Engineer: What is the starting design, and how does it sit? It is an 83-residue minibinder against the regulatory protein RecX from Cytophagales.

Target sequence: MERSDLLKHAKAKAAKYCAGRERSPKQVLDKCQAWELTEEEALELLQQLVHERFVDEHRFARAFCHDKFEFNQWGKIRIRQELSRHQVSESAMSEGLTAISDERYEQVLQDLASRKWESLHREENDWVRKQKTMAYLMRKGFEMSLVSSITDQLPHTNS

Starting binder sequence: GLSKEELVRRLDEGELTPEQRFELLFRLAFMDDPDEDGGDETEEELDELVEDLAAKHFTPEEFAQTEDVFEEVFEKLLEARRR

Predicted complex (target, then binder):
């Protein structure tokens, strides 16, 4: 098999891979490595995909942040942590996270807090119930200043 | 080292400052974070473990006051995950 035919085949596979969903540059390079391209060939292919708009780290970061926030209900701490594993630029990461509106962010946090608090109705100790609610929200990745503020507004239990 | 059981043991047995306890709890909360969607079917089990340990080892006031430690631990996790 000629090398040029291998590279044309790899580009077709990469374009198909990118067409299915937004892909980070890292994801494309990892695929190229799995397809046994050299590092130079992989970088050249990535440059072509970026030039042709198949790959854009800013589009990737926006899609990632939107999907994790809207469908997984992750807070920005957790989204940023997972997005950093894709090694996108700080500019792309900031743009994606900033696209989540403050109002929507607080609404989702309030909904999560209320639902978790209600689910803990058997917890008769209000301090324990509040603490478990806060820990849940921390693990979802919400900032602790916001978590504390929101949980302070939860209704008192009848104990 | 840093297994789930070791983190729990250190929380239960250590003479730790609130900041040190929060660091261990936070490491547990974000343990085993895969490259993809961040989890498997154990999310609910880990939720309950973290909630129970938070309730056992902190007051809500102590937990809320860990904001500076939160940022420091977060930066350590980011550093550890970069390759």
């Amino acid at each position: 098999m000629e090398r040029s035919d291998l590279l044309k085949h790899a580009k077709a596979k990469a374009a198909k891979y990118c067409a299915g969903r937004e892909r980070s540059p890292k994801q494309v390079l990892d695929k190229c490595q799995a397809w046994e391209l050299t590092e130079e060939e992989a970088l050249e292919l990535l440059q072509q995909l970026v030039h042709e708009r198949f790959v854009d780290e800013h589009r990737f970061a926006r899609a990632f942040c939107h999907d994790k926030f809207e469908f997984n209900q992750w807070g920005k701490i957790r989204i940023r942590q997972e997005l950093s594993r894709h090694q996108v630029s700080e500019s792309a990461m900031s743009e994606g996270l900033t696209a989540i509106s403050d109002e929507r962010y607080e609404q989702v946090l309030q909904d999560l807090a209320s639902r978790k608090w209600e689910s803990l109705h058997r917890e008769e100790n209000d301090w324990v119930r509040k603490q478990k609610t806060m820990a849940y929200l921390m693990r979802k990745g919400f900032e602790m200043s916001l978590v504390s503020s929101i949980t302070d507004q939860l209704p008192h239990t009848n104990s | 080292g840093l297994s789930k059981e070791e983190l729990v043991r250190r929380l239960d047995e250590g003479e730790l400052t609130p900041e040190q306890r929060f660091e261990l709890l936070f490491r547990l909360a974000f343990m085993d974070d895969p490259d993809e969607d961040g989890g498997d079917e154990t999310e609910e089990e880990l939720d309950e473990l973290v909630e129970d340990l938070a309730a056992k080892h902190f007051t809500p006031e102590e937990f809320a006051q860990t904001e500076d430690v939160f940022e420091e631990v977060f930066e350590k996790l980011l550093e550890a995950r970069r390759r």

Analyst: Every structure and binding change here is a model's prediction, not a measurement. The binder's F22 and L25 in helix 2, and F63 in helix 4, gather around target M138. Helix 3 supplies acids: E43, D47, E51 and D52 form salt bridges among target R78, R139, K116 and K132. Helix 4 stretches from P60, against target W127, past F70 and F74, against target I77, to R82, which pairs with target E90.

Engineer: Can I order E51V without worrying about losing binding?

Analyst: No, predicted binding drops. In helix 3, E51 forms a salt bridge with target K116 and lies against K132 and Y136. Valine still touches those last residues and adds target A135, while the binder's A54 and F58 gain backbone hydrogen bonds to target Q131. But valine has no charge, and the lost salt bridge probably outweighs these gains. The starting design remains the parent sequence.

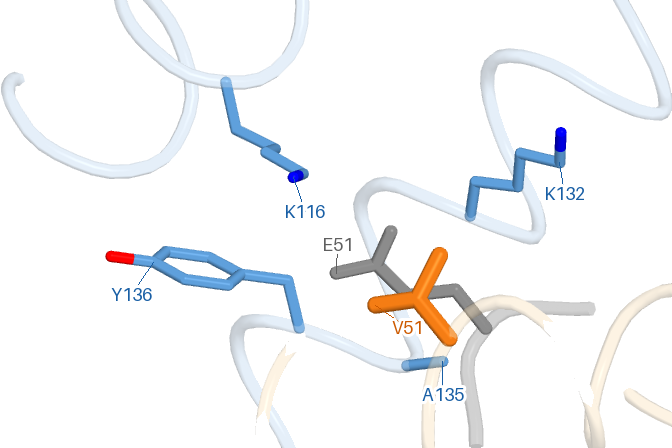
E51V near target K116, K132, A135 and Y136, with the old side chain gray, the new one orange and target residues blue. Each close-up shows one of several predicted models, with close polar atoms joined by dashes; some don't hold up in repeat predictions, and the text doesn't count them.

Engineer: After F74A, does binding to the target go down?

Analyst: No, it is predicted to go up. The helix 4 phenylalanine rests against target I77 and Q81. Alanine gives up that packing but makes a backbone hydrogen bond to Q81. Elsewhere, binder A54 gains one to target Q131, and binder F30 leaves Q81. Perhaps the smaller side chain lets the helix settle more comfortably. This design becomes the parent sequence.

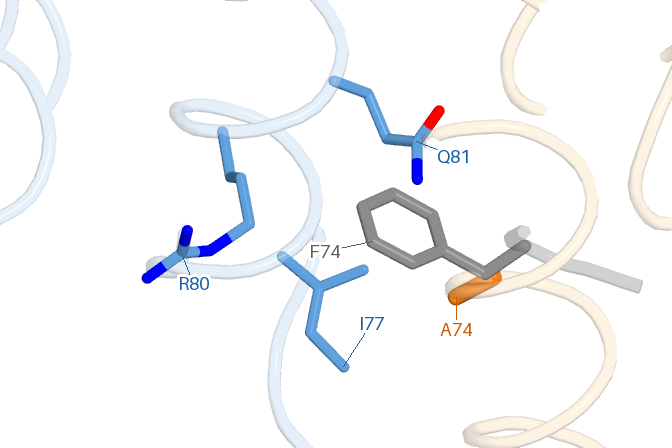
F74A with target I77, R80 and Q81.

Engineer: Is the F70Y version a better binder than the parent sequence?

Analyst: No, they are predicted to be on par. F70, in helix 4, touches target I77, M138 and M144. Tyrosine keeps these, reaches target E143 and hydrogen bonds to the backbone of target F142. Binder T59 also meets target W127. The new bond may only repay the cost of taking a hydroxyl out of water. The substitution is not kept.

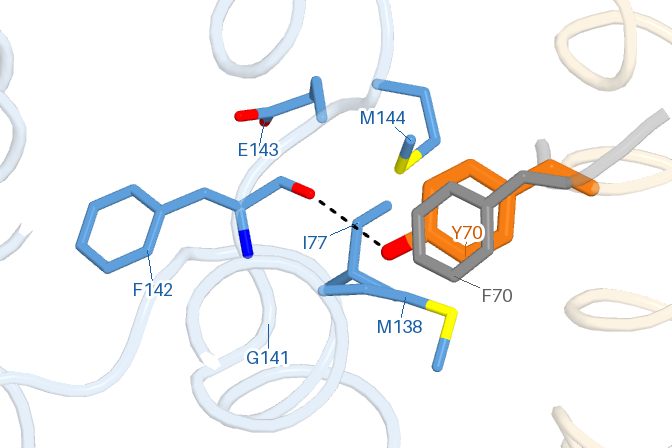
F70Y among target I77, M138, G141, F142, E143 and M144.

Engineer: If we make E43D, P60E and F63I together, do we lose affinity?

Analyst: Yes, predicted affinity falls sharply, and the model cannot place the binder reliably. In the parent sequence, E43 in helix 3 pairs with target R78 and R139. In helix 4, P60 meets target W127, and F63 sits among target Q131, M134, A135, M138 and M144. A shorter acid, a charge in place of proline or a lost ring could each hurt, and this design cannot separate them. All are discarded.

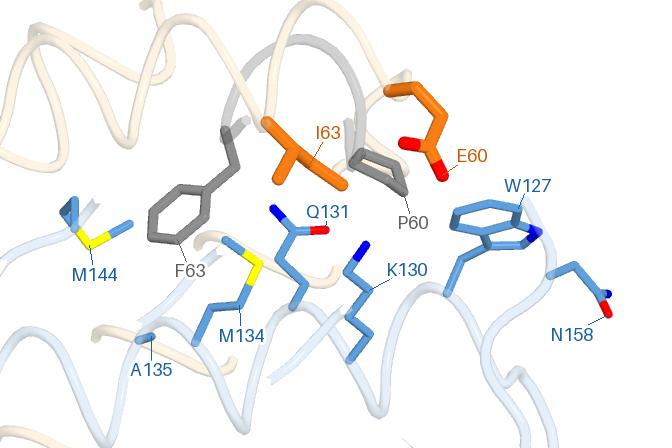
F63I and P60E, with the variant laid onto the earlier design's pose, near target W127, K130, Q131, M134, A135, M144 and N158.

Engineer: Claim: the F70Q design and the parent sequence bind about equally. True or false?

Analyst: False; it is predicted to bind better. Glutamine loses the ring's contact with target M138, keeps I77 and M144, adds E143, and hydrogen bonds to the target backbone at F142 and M144. The binder's F26 now covers M138, and its F30 gains target I77 and Q81 while leaving G141. Tyrosine also reached F142 without benefit, so the advantage may lie in a flexible amide that can both donate and accept hydrogen bonds. This is the new parent sequence.

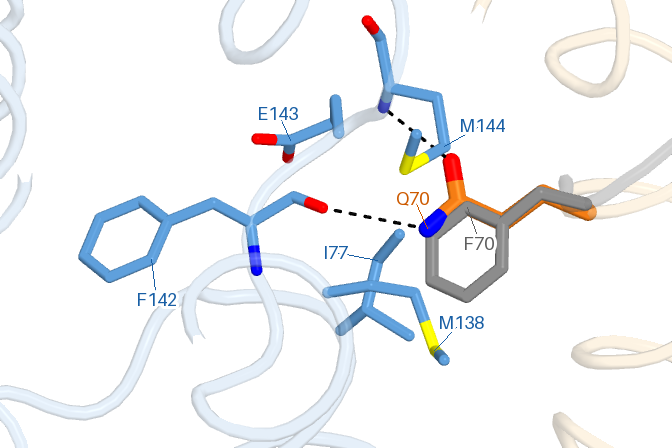
F70Q with target I77, M138, F142, E143 and M144.

Engineer: Can I order F63I alone and expect binding to hold?

Analyst: No, predicted binding drops a long way. Of the target patch under the ring, Q131, M134, A135, M138 and M144, isoleucine touches only M134. Binder Q70 also loses its packing against target M144, and F30 against target R139, though E67 gains a hydrogen bond to the backbone of target S145. Being hydrophobic is apparently not enough without the ring's reach. This could account for the earlier triple substitution's loss, without clearing its other changes. F63 stays.

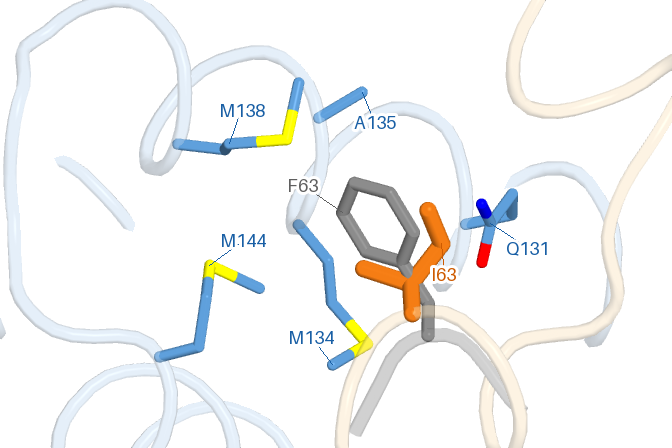
F63I beside target Q131, M134, A135, M138 and M144.

Engineer: With M31P, A55V and L78I together, does binding go down?

Analyst: No, the prediction is that it rises. M31, in a binder loop, has no lasting target contact, whereas proline there makes a backbone hydrogen bond to target R85. In helix 3, A55 touches only target K132, and the larger valine also reaches V128 and Q131. In helix 4, I78 meets target R80 and S84 just as leucine does. Binder F26 also shifts from target M138 to Q81. A stiffer loop and fuller packing are both plausible causes, but no substitution is isolated. All three enter the parent sequence.

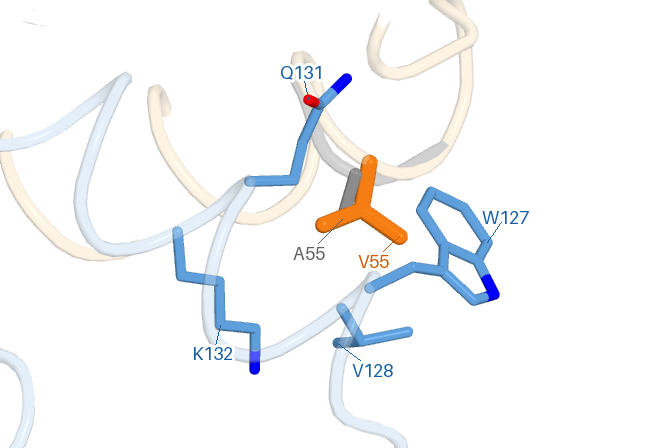
A55V with target W127, V128, Q131 and K132.

Engineer: Is the design with D33L, F58I and I78L a better binder than the parent sequence?

Analyst: No, it is predicted to be far poorer, with no trustworthy bound arrangement. In the parent's loops, D33 only grazes target R85, and F58 makes a backbone hydrogen bond to target Q131. I78 lies against target R80 and S84, as leucine did in earlier designs. These contacts do not explain so large a loss; the loop changes might disturb the binder's own shape. None is carried forward.

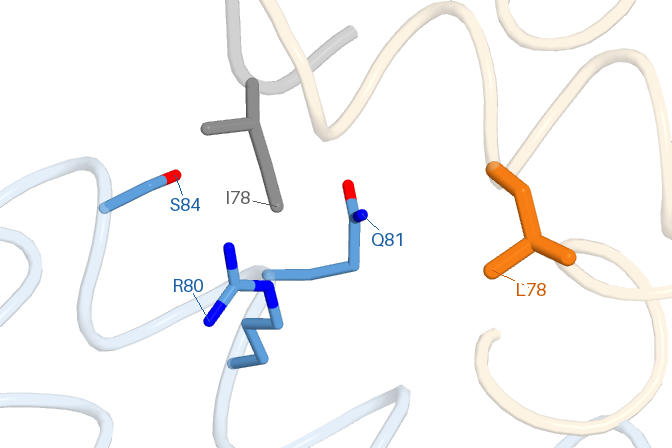
I78L, with the variant laid onto the earlier design's pose, near target R80, Q81 and S84.

Engineer: If we make L46W, do we lose affinity?

Analyst: No, predicted affinity is kept. Leucine and tryptophan both lean on target R139 from helix 3. The larger ring finds no new partner, and binder A29 loses its backbone hydrogen bond to R139. Bulk seems tolerated but unrewarded, so L46 remains.

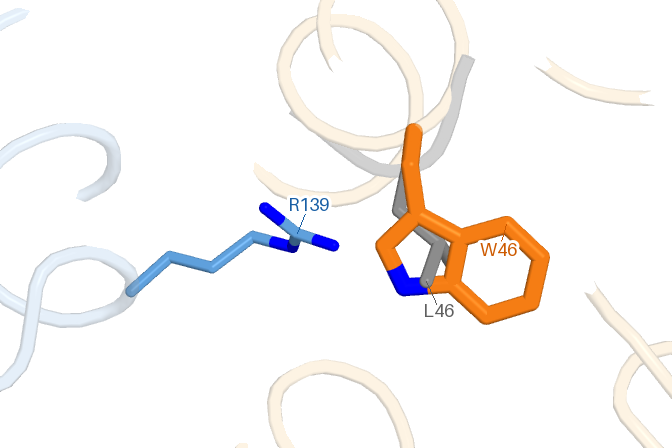
L46W against target R139.

Engineer: Claim: the D35Q design and the parent sequence bind about equally. True or false?

Analyst: True, about equally in the model. Neither side chain at this loop position holds a contact with the target, which probably explains why removing the charge matters little. Binder R82 loses its hydrogen bond to the backbone of target V88 at no evident cost. The parent sequence is unchanged.

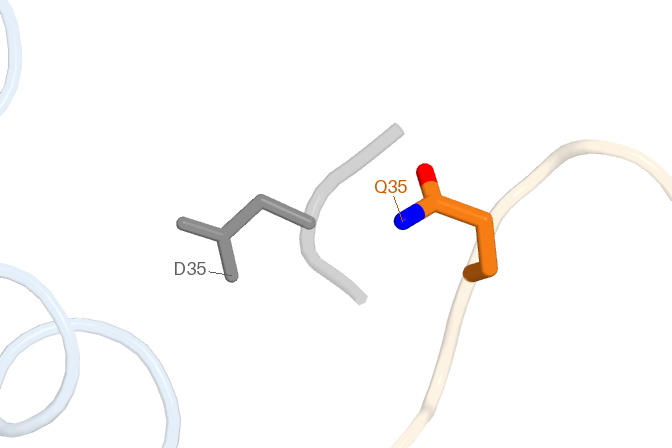
D35Q, with the old binder laid onto the new pose and no target residue close enough to draw.

Engineer: Can I order D32K without losing binding?

Analyst: Yes, binding is expected to hold steady. Aspartate in this loop just brushes target R85, while lysine lies against it. Binder F30 gains target I77 and a backbone hydrogen bond to R85 but leaves M138, and binder T59 loses its backbone bond to target Q131. These changes may cancel, with the added packing offset by like charges. D32 is retained.

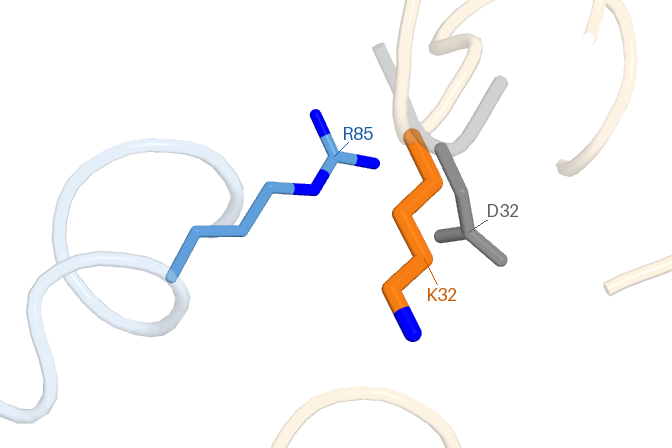
D32K beside target R85.

Engineer: After F22Y, E51W and R81E together, does binding go down?

Analyst: Yes, it goes down steeply in the prediction, and the binder's position becomes uncertain. In the parent sequence, F22 in helix 2 touches target M138, and E51 pairs with target K116. R81 in helix 4 hydrogen bonds to target Q81 and S84, despite the like charge of nearby R85. Removing the acid at 51 echoes E51V, but the added hydroxyl or the charge reversal could also be responsible. The set is dropped.

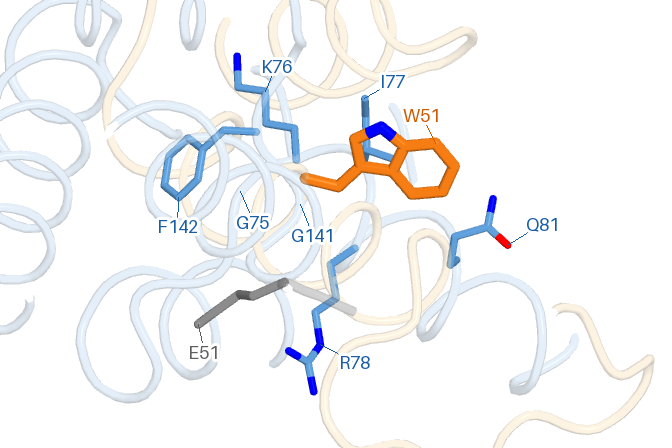
E51W, with the variant laid onto the earlier design's pose, shown with target G75, K76, I77, R78, Q81, G141 and F142.

Engineer: Is the E67S version a better binder than the parent sequence?

Analyst: No, the model puts them on par. E67 in helix 4 touches and hydrogen bonds to target S145. Serine loses the bond but touches both S145 and M144. Farther along, binder I78 gains target Q81, while R81 and R82 lose hydrogen bonds to target S84 and V88. The glutamate's bond appears dispensable, but with no gain, E67 stays.

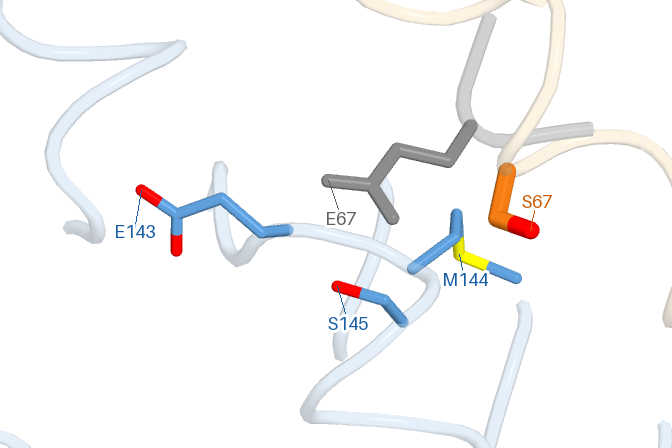
E67S with target E143, M144 and S145.

Engineer: If we make F58W, do we lose affinity?

Analyst: No, computed affinity holds. This loop residue bonds to target Q131 through its backbone, which either aromatic residue can do. Binder P60 also comes to touch Q131, without evident benefit. The parent sequence keeps F58.

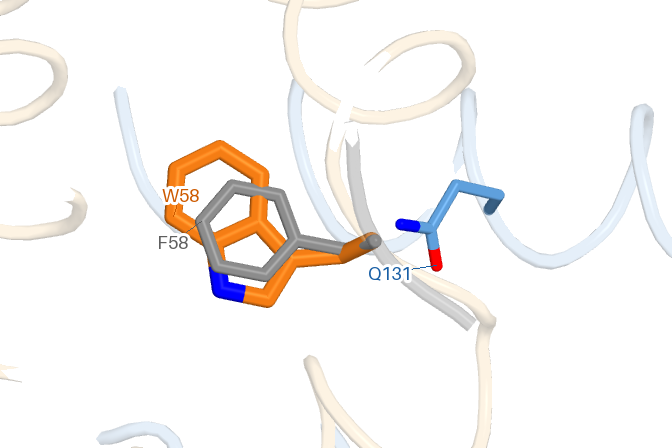
F58W near target Q131.

Engineer: Claim: the A64E design and the parent sequence bind about equally. True or false?

Analyst: True, as predicted. Alanine in helix 4 scarcely reaches target M134 and S148. Glutamate rests against M134 and forms a salt bridge with target K130, but also approaches the negative target D152. Binder F63 loses target M138, among other shifts. Repulsion and lost packing may offset the salt bridge, and A64 is kept.

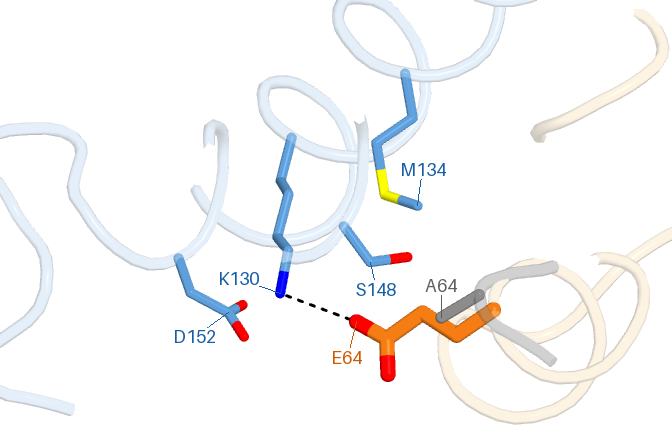
A64E among target K130, M134, S148 and D152.

Engineer: Which design is best overall?

Analyst: The one carrying M31P, A55V, F70Q, F74A and L78I. It has a confidently modelled interface and is predicted to bind far better than the start.

Final binder sequence: GLSKEELVRRLDEGELTPEQRFELLFRLAFPDDPDEDGGDETEEELDELVEDLAVKHFTPEEFAQTEDVQEEVAEKLIEARRR

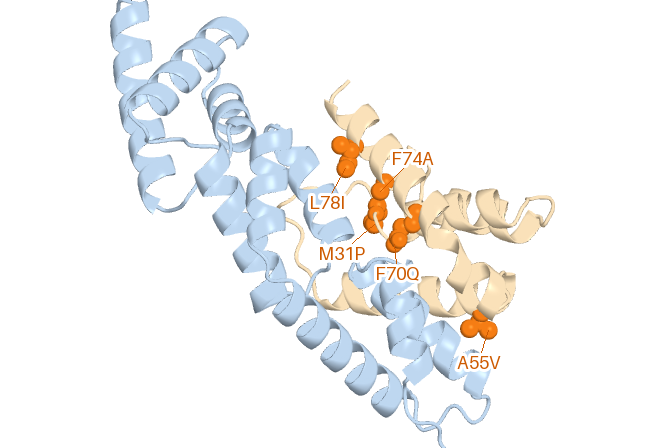
The whole final complex, with the target pale blue, the binder pale orange and side chains that differ from the start as orange spheres.

Engineer: What does this target want from a binder?

Analyst: The predictions favor an aromatic ring at binder position 63, spanning the target patch around M134, M138 and M144, and an acid at 51 facing target K116. They prefer glutamine at 70, bonding to the target backbone at F142 and M144, and a small residue at 74 beside target Q81. P31, V55 and I78 are favored as a group. The binder's F22 and L25 on target M138, and its acids E43, D47 and D52 facing target arginines and lysine, persist in the model, though none is tested alone.

The predictions argue against replacing the ring at 63 with isoleucine or trading the charge at 51 for hydrophobic contact. The single substitutions tried at 32, 35, 46, 58, 64 and 67 are tolerated but bring no predicted gain, even when they add contacts.